# A helical minibinder against the acidic face of archease

A tyrosine stood out from a helix lined with aspartates and glutamates, and around it lay the site examined here. The target was protein archease from Candidatus Thermoplasmatota, and the design was a 72-residue minibinder that laid two helices across this face. All structures and effects were computed from models of the interface, not measured.

Target: MDYRLFEHTADIGVEAYGSTIEEAFENAAKGMFSIITNGSRIEPKEKRVINLAIDSDEEQVLVDWLSELLYINDVEGLVFGDFKVSIGKEFTGEAWGEKYDREKHGYGTEIKAVTYHMLQIKRNKKGFKIRVLFDI

Starting binder: MSESDRDALRRLVTRVERALGRALAALADPDGSLTEEERIAIAARMIDYIGRLIEQFRQRMAAQRERRRERQ

In silico complex, binder last:
Amino acid sequence: MDYRLFEHTADIGVEAYGSTIEEAFENAAKGMFSIITNGSRIEPKEKRVINLAIDSDEEQVLVDWLSELLYINDVEGLVFGDFKVSIGKEFTGEAWGEKYDREKHGYGTEIKAVTYHMLQIKRNKKGFKIRVLFDI
Amino acid sequence: MSESDRDALRRLVTRVERALGRALAALADPDGSLTEEERIAIAARMIDYIGRLIEQFRQRMAAQRERRRERQ
């Protein structure tokens, strides 16, 4: 199970899972775009690369990752369905997707912002769990 | 202000600068490829995005205060 969606008050969130933190970040992005495209297929026609400085606050890096993807969605009209995250001295996130097409991707929910409300990254024996709530 | 808070602020300023730069470029339209309506729409979208970035940062600061309060 890569992620699940949940509702809280009038907003929507993603609970994402991974055996590594990188995989959990990838799956959080998958969940976020499933809200935008109502779970439709997204073809990997175009690639974008996001580079972020890493600080000690993993939650801040998560917010920055998702927020950069939302920026690209807002400015370029791209939706992403495949991701590769590498975390070393710096954060590198690769995303593959295509132009949003109402006929193909249908109606989803516009995400205004990633929030810090209920934001969590938890580590257990099975891996990582991310919880993030979006402002719609 | 913690080191993490300073990093978040620096990233906010960088993102605001980028979005403002895109707004200015759209208004200037050096390639002549946009209508006046398109130039204004792109600039307005970038201003709206800047507003969302500022609100996100405010939410971050509020969340950090709440976490410190809960640890006490």

That tyrosine was target Tyr71, and binder Tyr49 rested against it. The binder's first helix offered arginines to target Asp55, Asp64 and Glu68, while its second ran from target Asp74, past a strand, to Tyr116 and Glu59. Each variant was built on and compared with the template, meaning the best design up to that point.

## The ends of the second helix

The Arg67→Met variant was predicted to bind the target worse. Arg67 had formed a salt bridge with target Glu59, and with methionine the binder could not be placed reliably. Loss of the charge pair was a plausible cause, though there was no dependable structure to check.

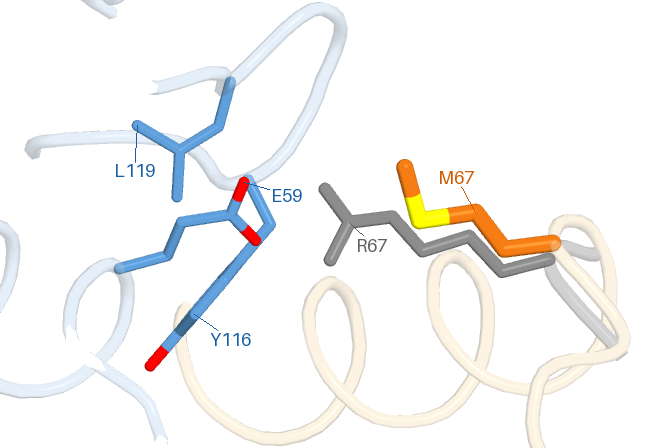
Arg67→Met near target Glu59, Tyr116 and Leu119, with the old side chain gray, the new one orange and target residues blue. Throughout, dashed lines are the polar contacts of just the one model drawn; the discussion ignores those that don't recur across predictions.

Computed against the template, Arg45→Tyr was negative for binding. The arginine had lain against target Asp74 and hydrogen-bonded to its backbone, whereas the tyrosine gave no trustworthy arrangement of the complex. A rigid ring may have been hard to accommodate there.

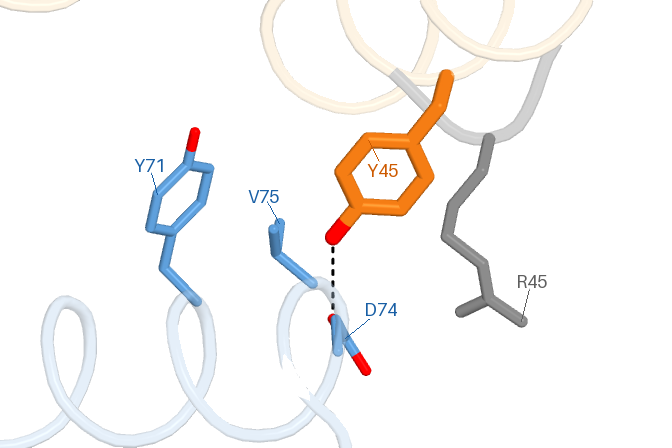
Arg45→Tyr beside target Tyr71, Asp74 and Val75.

Ala63→Phe was predicted to make a far better binder. Alanine had only grazed target Tyr116, but phenylalanine nestled against Tyr116, Leu119 and Glu59, probably covering nonpolar surface that a methyl group could not reach. Binder Gln59 also met target His117 and binder Arg67 paired with target Asp57, although binder Arg52 lost its salt bridge to Asp74. This variant became the template.

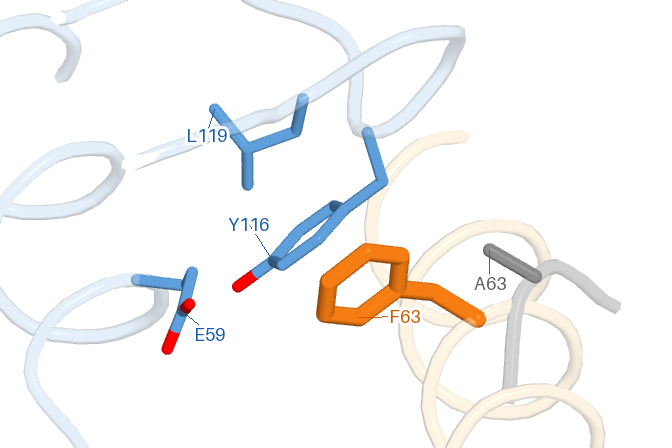
Ala63→Phe with target Glu59, Tyr116 and Leu119.

## The middle of the interface

With Arg52→Ile, modelled binding was about level, and the template was kept. Arginine had leaned on target Lys112 and hydrogen-bonded to its backbone, while isoleucine touched the neighbouring Ala113 instead, apparently an even exchange.

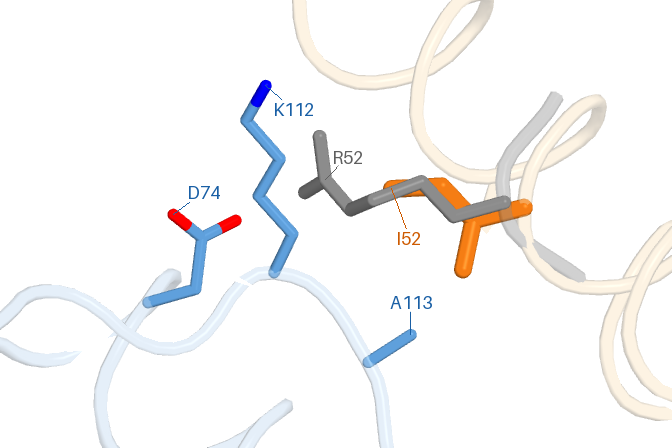
Arg52→Ile near target Asp74, Lys112 and Ala113.

The Tyr49→Leu variant was predicted to bind better and was carried forward. Leucine retained the contact with target Tyr71 and added Asp74, and the binder shifted. Its Ser4 now met target Ile54, and its Asp7 left the like charge of target Asp55 to hydrogen-bond with the Ala53 backbone. Links from binder Arg11 to target Ser56 and binder Arg15 to target Asp64 were lost. The benefit may have come as much from this reseating as from leucine's own contacts.

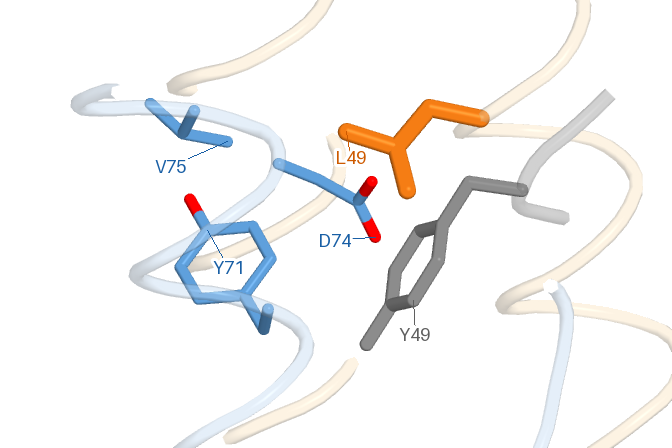
Tyr49→Leu with target Tyr71, Asp74 and Val75.

Arg60→Lys came out negative for computed binding. Lysine, like arginine, touched target Gln60 and paired with Asp64, so the local contacts did not explain the result. Farther away, binder Ser4 and Asp7 lost their hold on target Ile54 and Ala53.

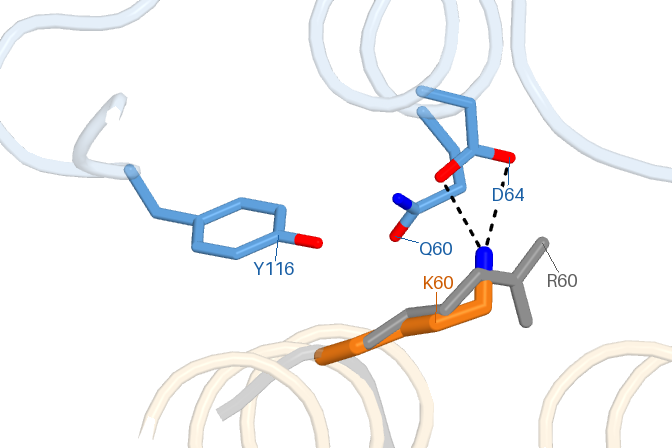
Arg60→Lys near target Gln60, Asp64 and Tyr116.

Arg15→Gln + Gln56→Phe + Gln64→Arg was predicted to leave a far poorer binder. In the template, Arg15 had engaged target Glu68 and Tyr71, Gln56 had hydrogen-bonded to the target's Val114 backbone, and Gln64 to its Asp57 and Gln60. The variant had no convincing placement, and no single substitution could be blamed.

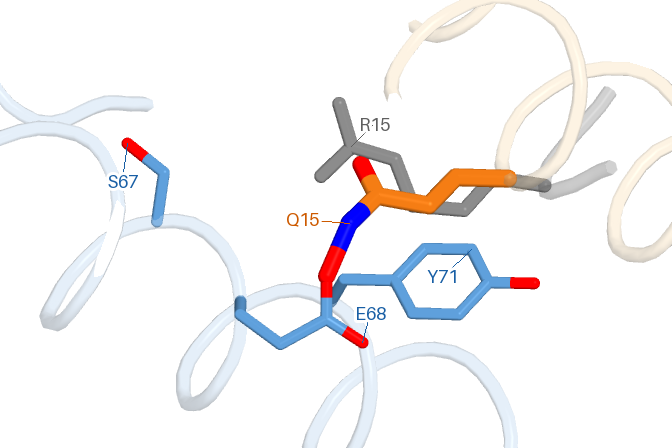
Arg15→Gln beside target Ser67, Glu68 and Tyr71.

## Polar positions along the second helix

Arg45→Gln left predicted binding essentially flat and was not adopted here. Glutamine gave up the hydrogen bond to the backbone of target Asp74 and found no lasting partner. That bond therefore seemed dispensable, suggesting that the earlier trouble at this position came from the tyrosine itself.

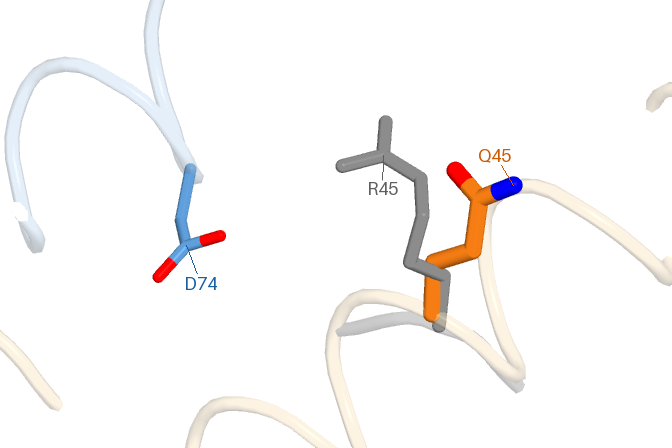
Arg45→Gln near target Asp74.

The Arg60→His variant was expected to bind worse. Histidine stayed against target Gln60 and hydrogen-bonded to it, but the salt bridge to Asp64 disappeared. Binder Ser4 moved from target Ile54 to Asp55, and binder Phe63 gained contact with Glu59. Since lysine had also fallen short, arginine's reach and broad guanidinium group probably mattered beyond its charge.

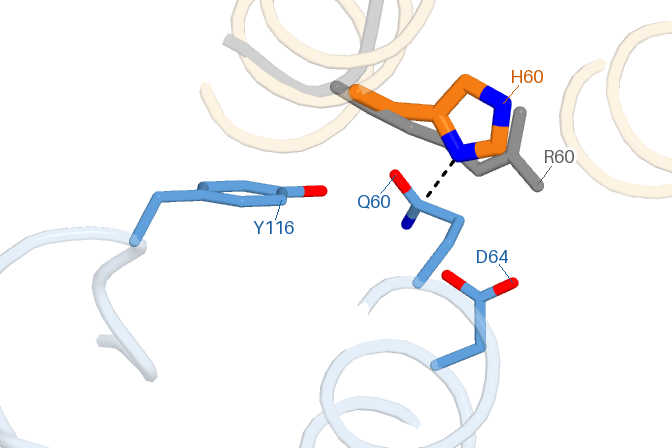
Arg60→His with target Gln60, Asp64 and Tyr116.

The computed effect of Gln64→His was strongly negative. Glutamine had hydrogen-bonded to target Asp57 and Gln60, whereas histidine held only Gln60; elsewhere, binder Ser4 picked up contact with target Asp55. The flexible amide seemed to span the target's loop and helix in a way the ring could not.

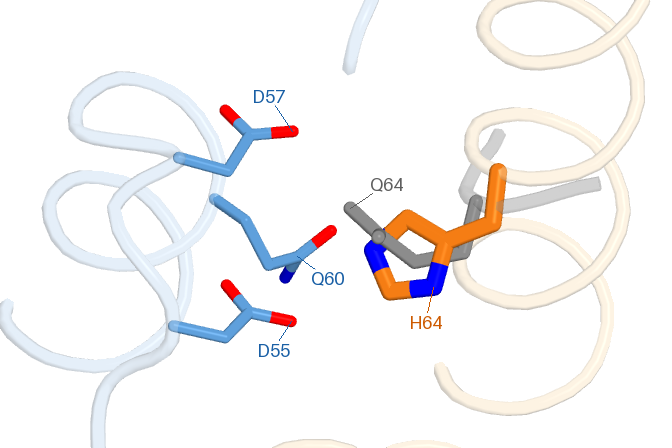
Gln64→His near target Asp55, Asp57 and Gln60.

## The flanking strands and loops

Asp7→Phe was predicted to give a poorer binder. Aspartate had sat against target Ala53 and hydrogen-bonded to its backbone, which a phenyl ring cannot do, and phenylalanine made no persistent contact. The disturbance appeared to spread, as binder Ser4 lost target Ile54 and binder Arg11 lost target Leu52 and its salt bridge to Asp64.

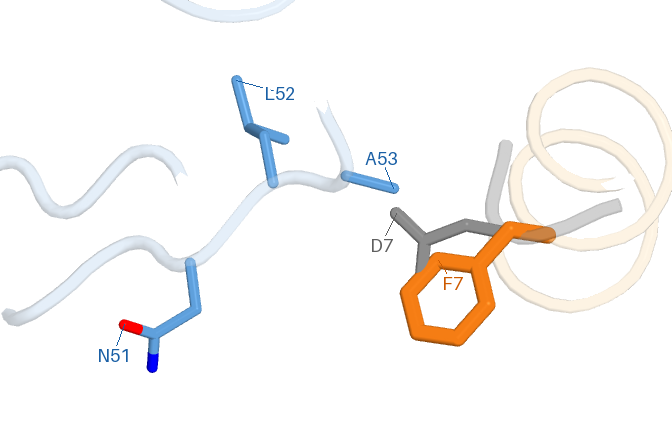
Asp7→Phe beside target Asn51, Leu52 and Ala53.

With Gln59→Ile, predicted binding stayed about the same, and the template stood. Either side chain lay against target Tyr116, and an added contact between binder Gln56 and target Ala113 brought no clear benefit. The amide was apparently unnecessary here.

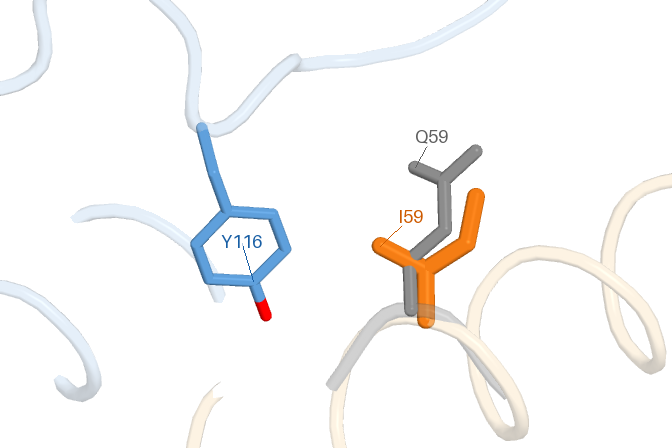
Gln59→Ile next to target Tyr116.

## The first helix and its neighbours

The Arg11→Ala + Arg15→Val + Gln56→His variant bound worse in the prediction. Alanine scarcely reached target Glu68, where Arg11 had paired with Asp64 and Glu68 and touched Leu52. Valine kept contact with target Tyr71 but lost the Glu68 salt bridge. Histidine preserved the bond to the target's Val114 backbone and added Ser67 and Tyr116. Stripping positive charge from opposite the acidic helix was a likely cost, but contacts also shifted elsewhere and the substitutions were not separated.

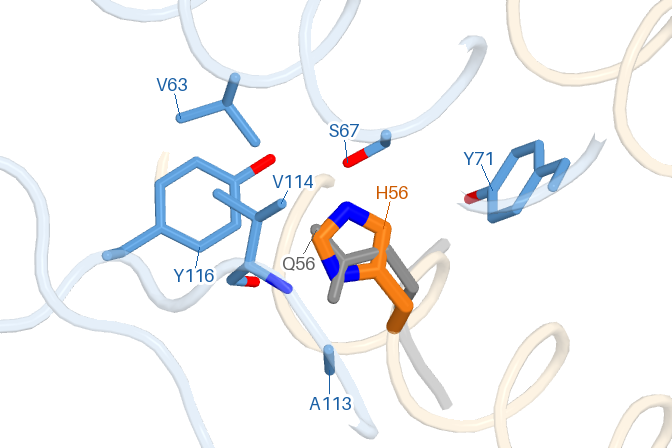
Gln56→His among target Ser67, Ala113, Val114 and Tyr116.

Computed against the template, Ser4→Lys was unfavorable for binding. Serine had touched target Ile54 and hydrogen-bonded to the Ala53 backbone, while lysine formed a salt bridge with Asp55. Binder Asp7 lost target Ala53, and binder Arg11 no longer lay against Glu68. The new charge pair seemed a poor trade for a close fit along the loop.

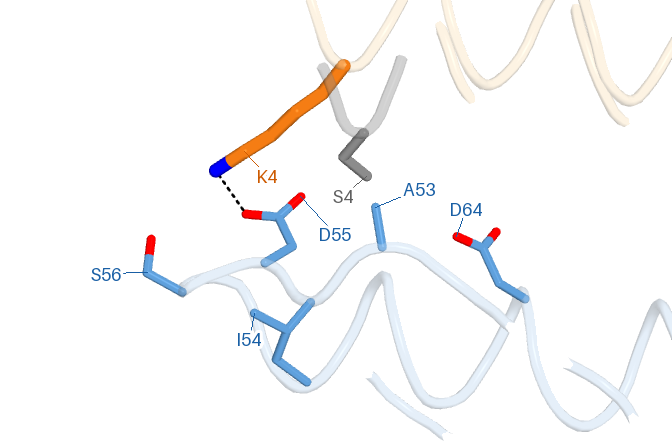
Ser4→Lys near target Ala53, Ile54 and Asp55.

Ser4→Gln + Arg52→Asn + Gln64→Asp was predicted to leave a much poorer binder. Gln4 went to target Asp55 in place of Ala53 and Ile54, and binder Asp7 again sat near that like charge. Asn52 still touched target Lys112 but lacked arginine's backbone bond there and the Asp74 salt bridge present in this template. Asp64 on the binder lost target Asp57 and Gln60, perhaps through repulsion. That echoed the histidine result at position 64, although its share of the damage was unknown.

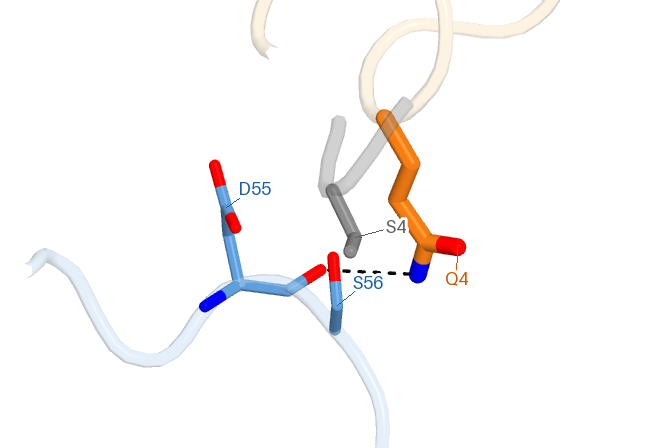
Ser4→Gln near target Asp55 and Ser56, with the old binder superimposed on the new pose.

With Arg15→His + Arg45→Gln + Arg71→Gln, predicted binding went up, and the variant became the template. His15 remained against target Glu68 and Tyr71, with a hydrogen bond to Glu68 replacing the salt bridge. Neither glutamine held a stable contact, whereas binder Arg45 had bonded to the target's Asp74 backbone and binder Arg71 had brushed Asp57. Arg45→Gln alone had been neutral, which pointed to the other substitutions or the combination, but the contacts did not clearly explain the gain.

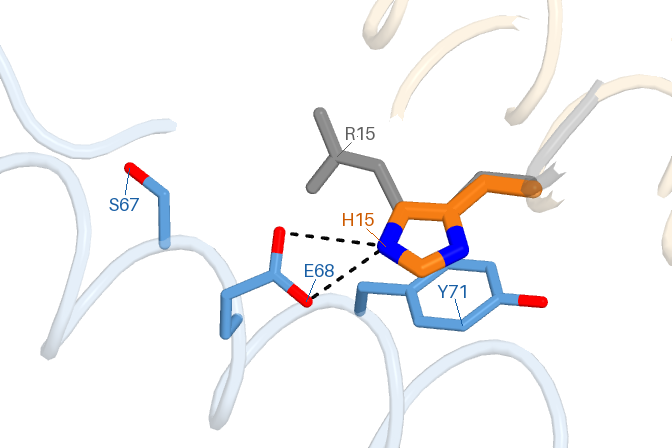
Arg15→His with target Ser67, Glu68 and Tyr71.

## The whole interface

This was the best design overall, carrying Arg15→His + Arg45→Gln + Tyr49→Leu + Ala63→Phe + Arg71→Gln. It was predicted to bind far better than the start, with a confidently modelled interface.

Final binder: MSESDRDALRRLVTHVERALGRALAALADPDGSLTEEERIAIAAQMIDLIGRLIEQFRQRMAFQRERRREQQ

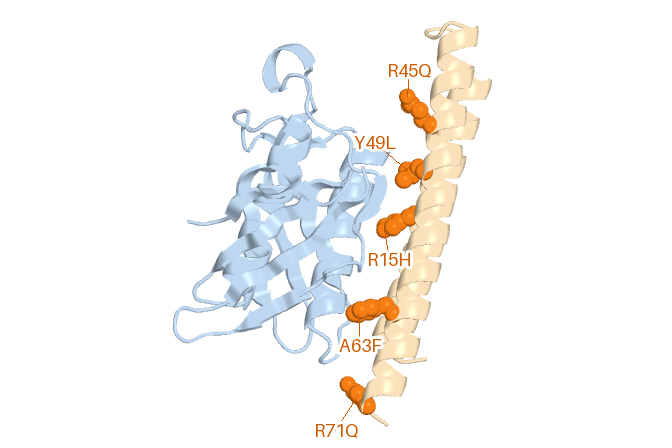
The final complex, with the target pale blue, the binder pale orange and side chains that differ from the start as orange spheres.

The predictions favored hydrophobic anchors on the binder's second helix: phenylalanine at 63 against target Tyr116 and Leu119, and leucine at 49, alongside Leu53, against target Tyr71. Around them, they favored arginines at 60 and 67, and probably 11, facing the target's carboxylates, and glutamine at 64 spanning target Asp57 and Gln60. Small polar residues at binder positions 4 and 7 suited the target's Ala53 loop, while binder Gln56 held the Val114 backbone and His15 met Glu68 and Tyr71, though neither position was varied alone.

The models tolerated glutamine at binder position 45 and isoleucine at 52 or 59. They disfavored tyrosine at 45, bulky residues at 4 and 7, and every replacement tried at 60, 64 and 67. Even on this acidic face, an added positive charge was not predicted to help when it displaced close contacts with the target's backbone.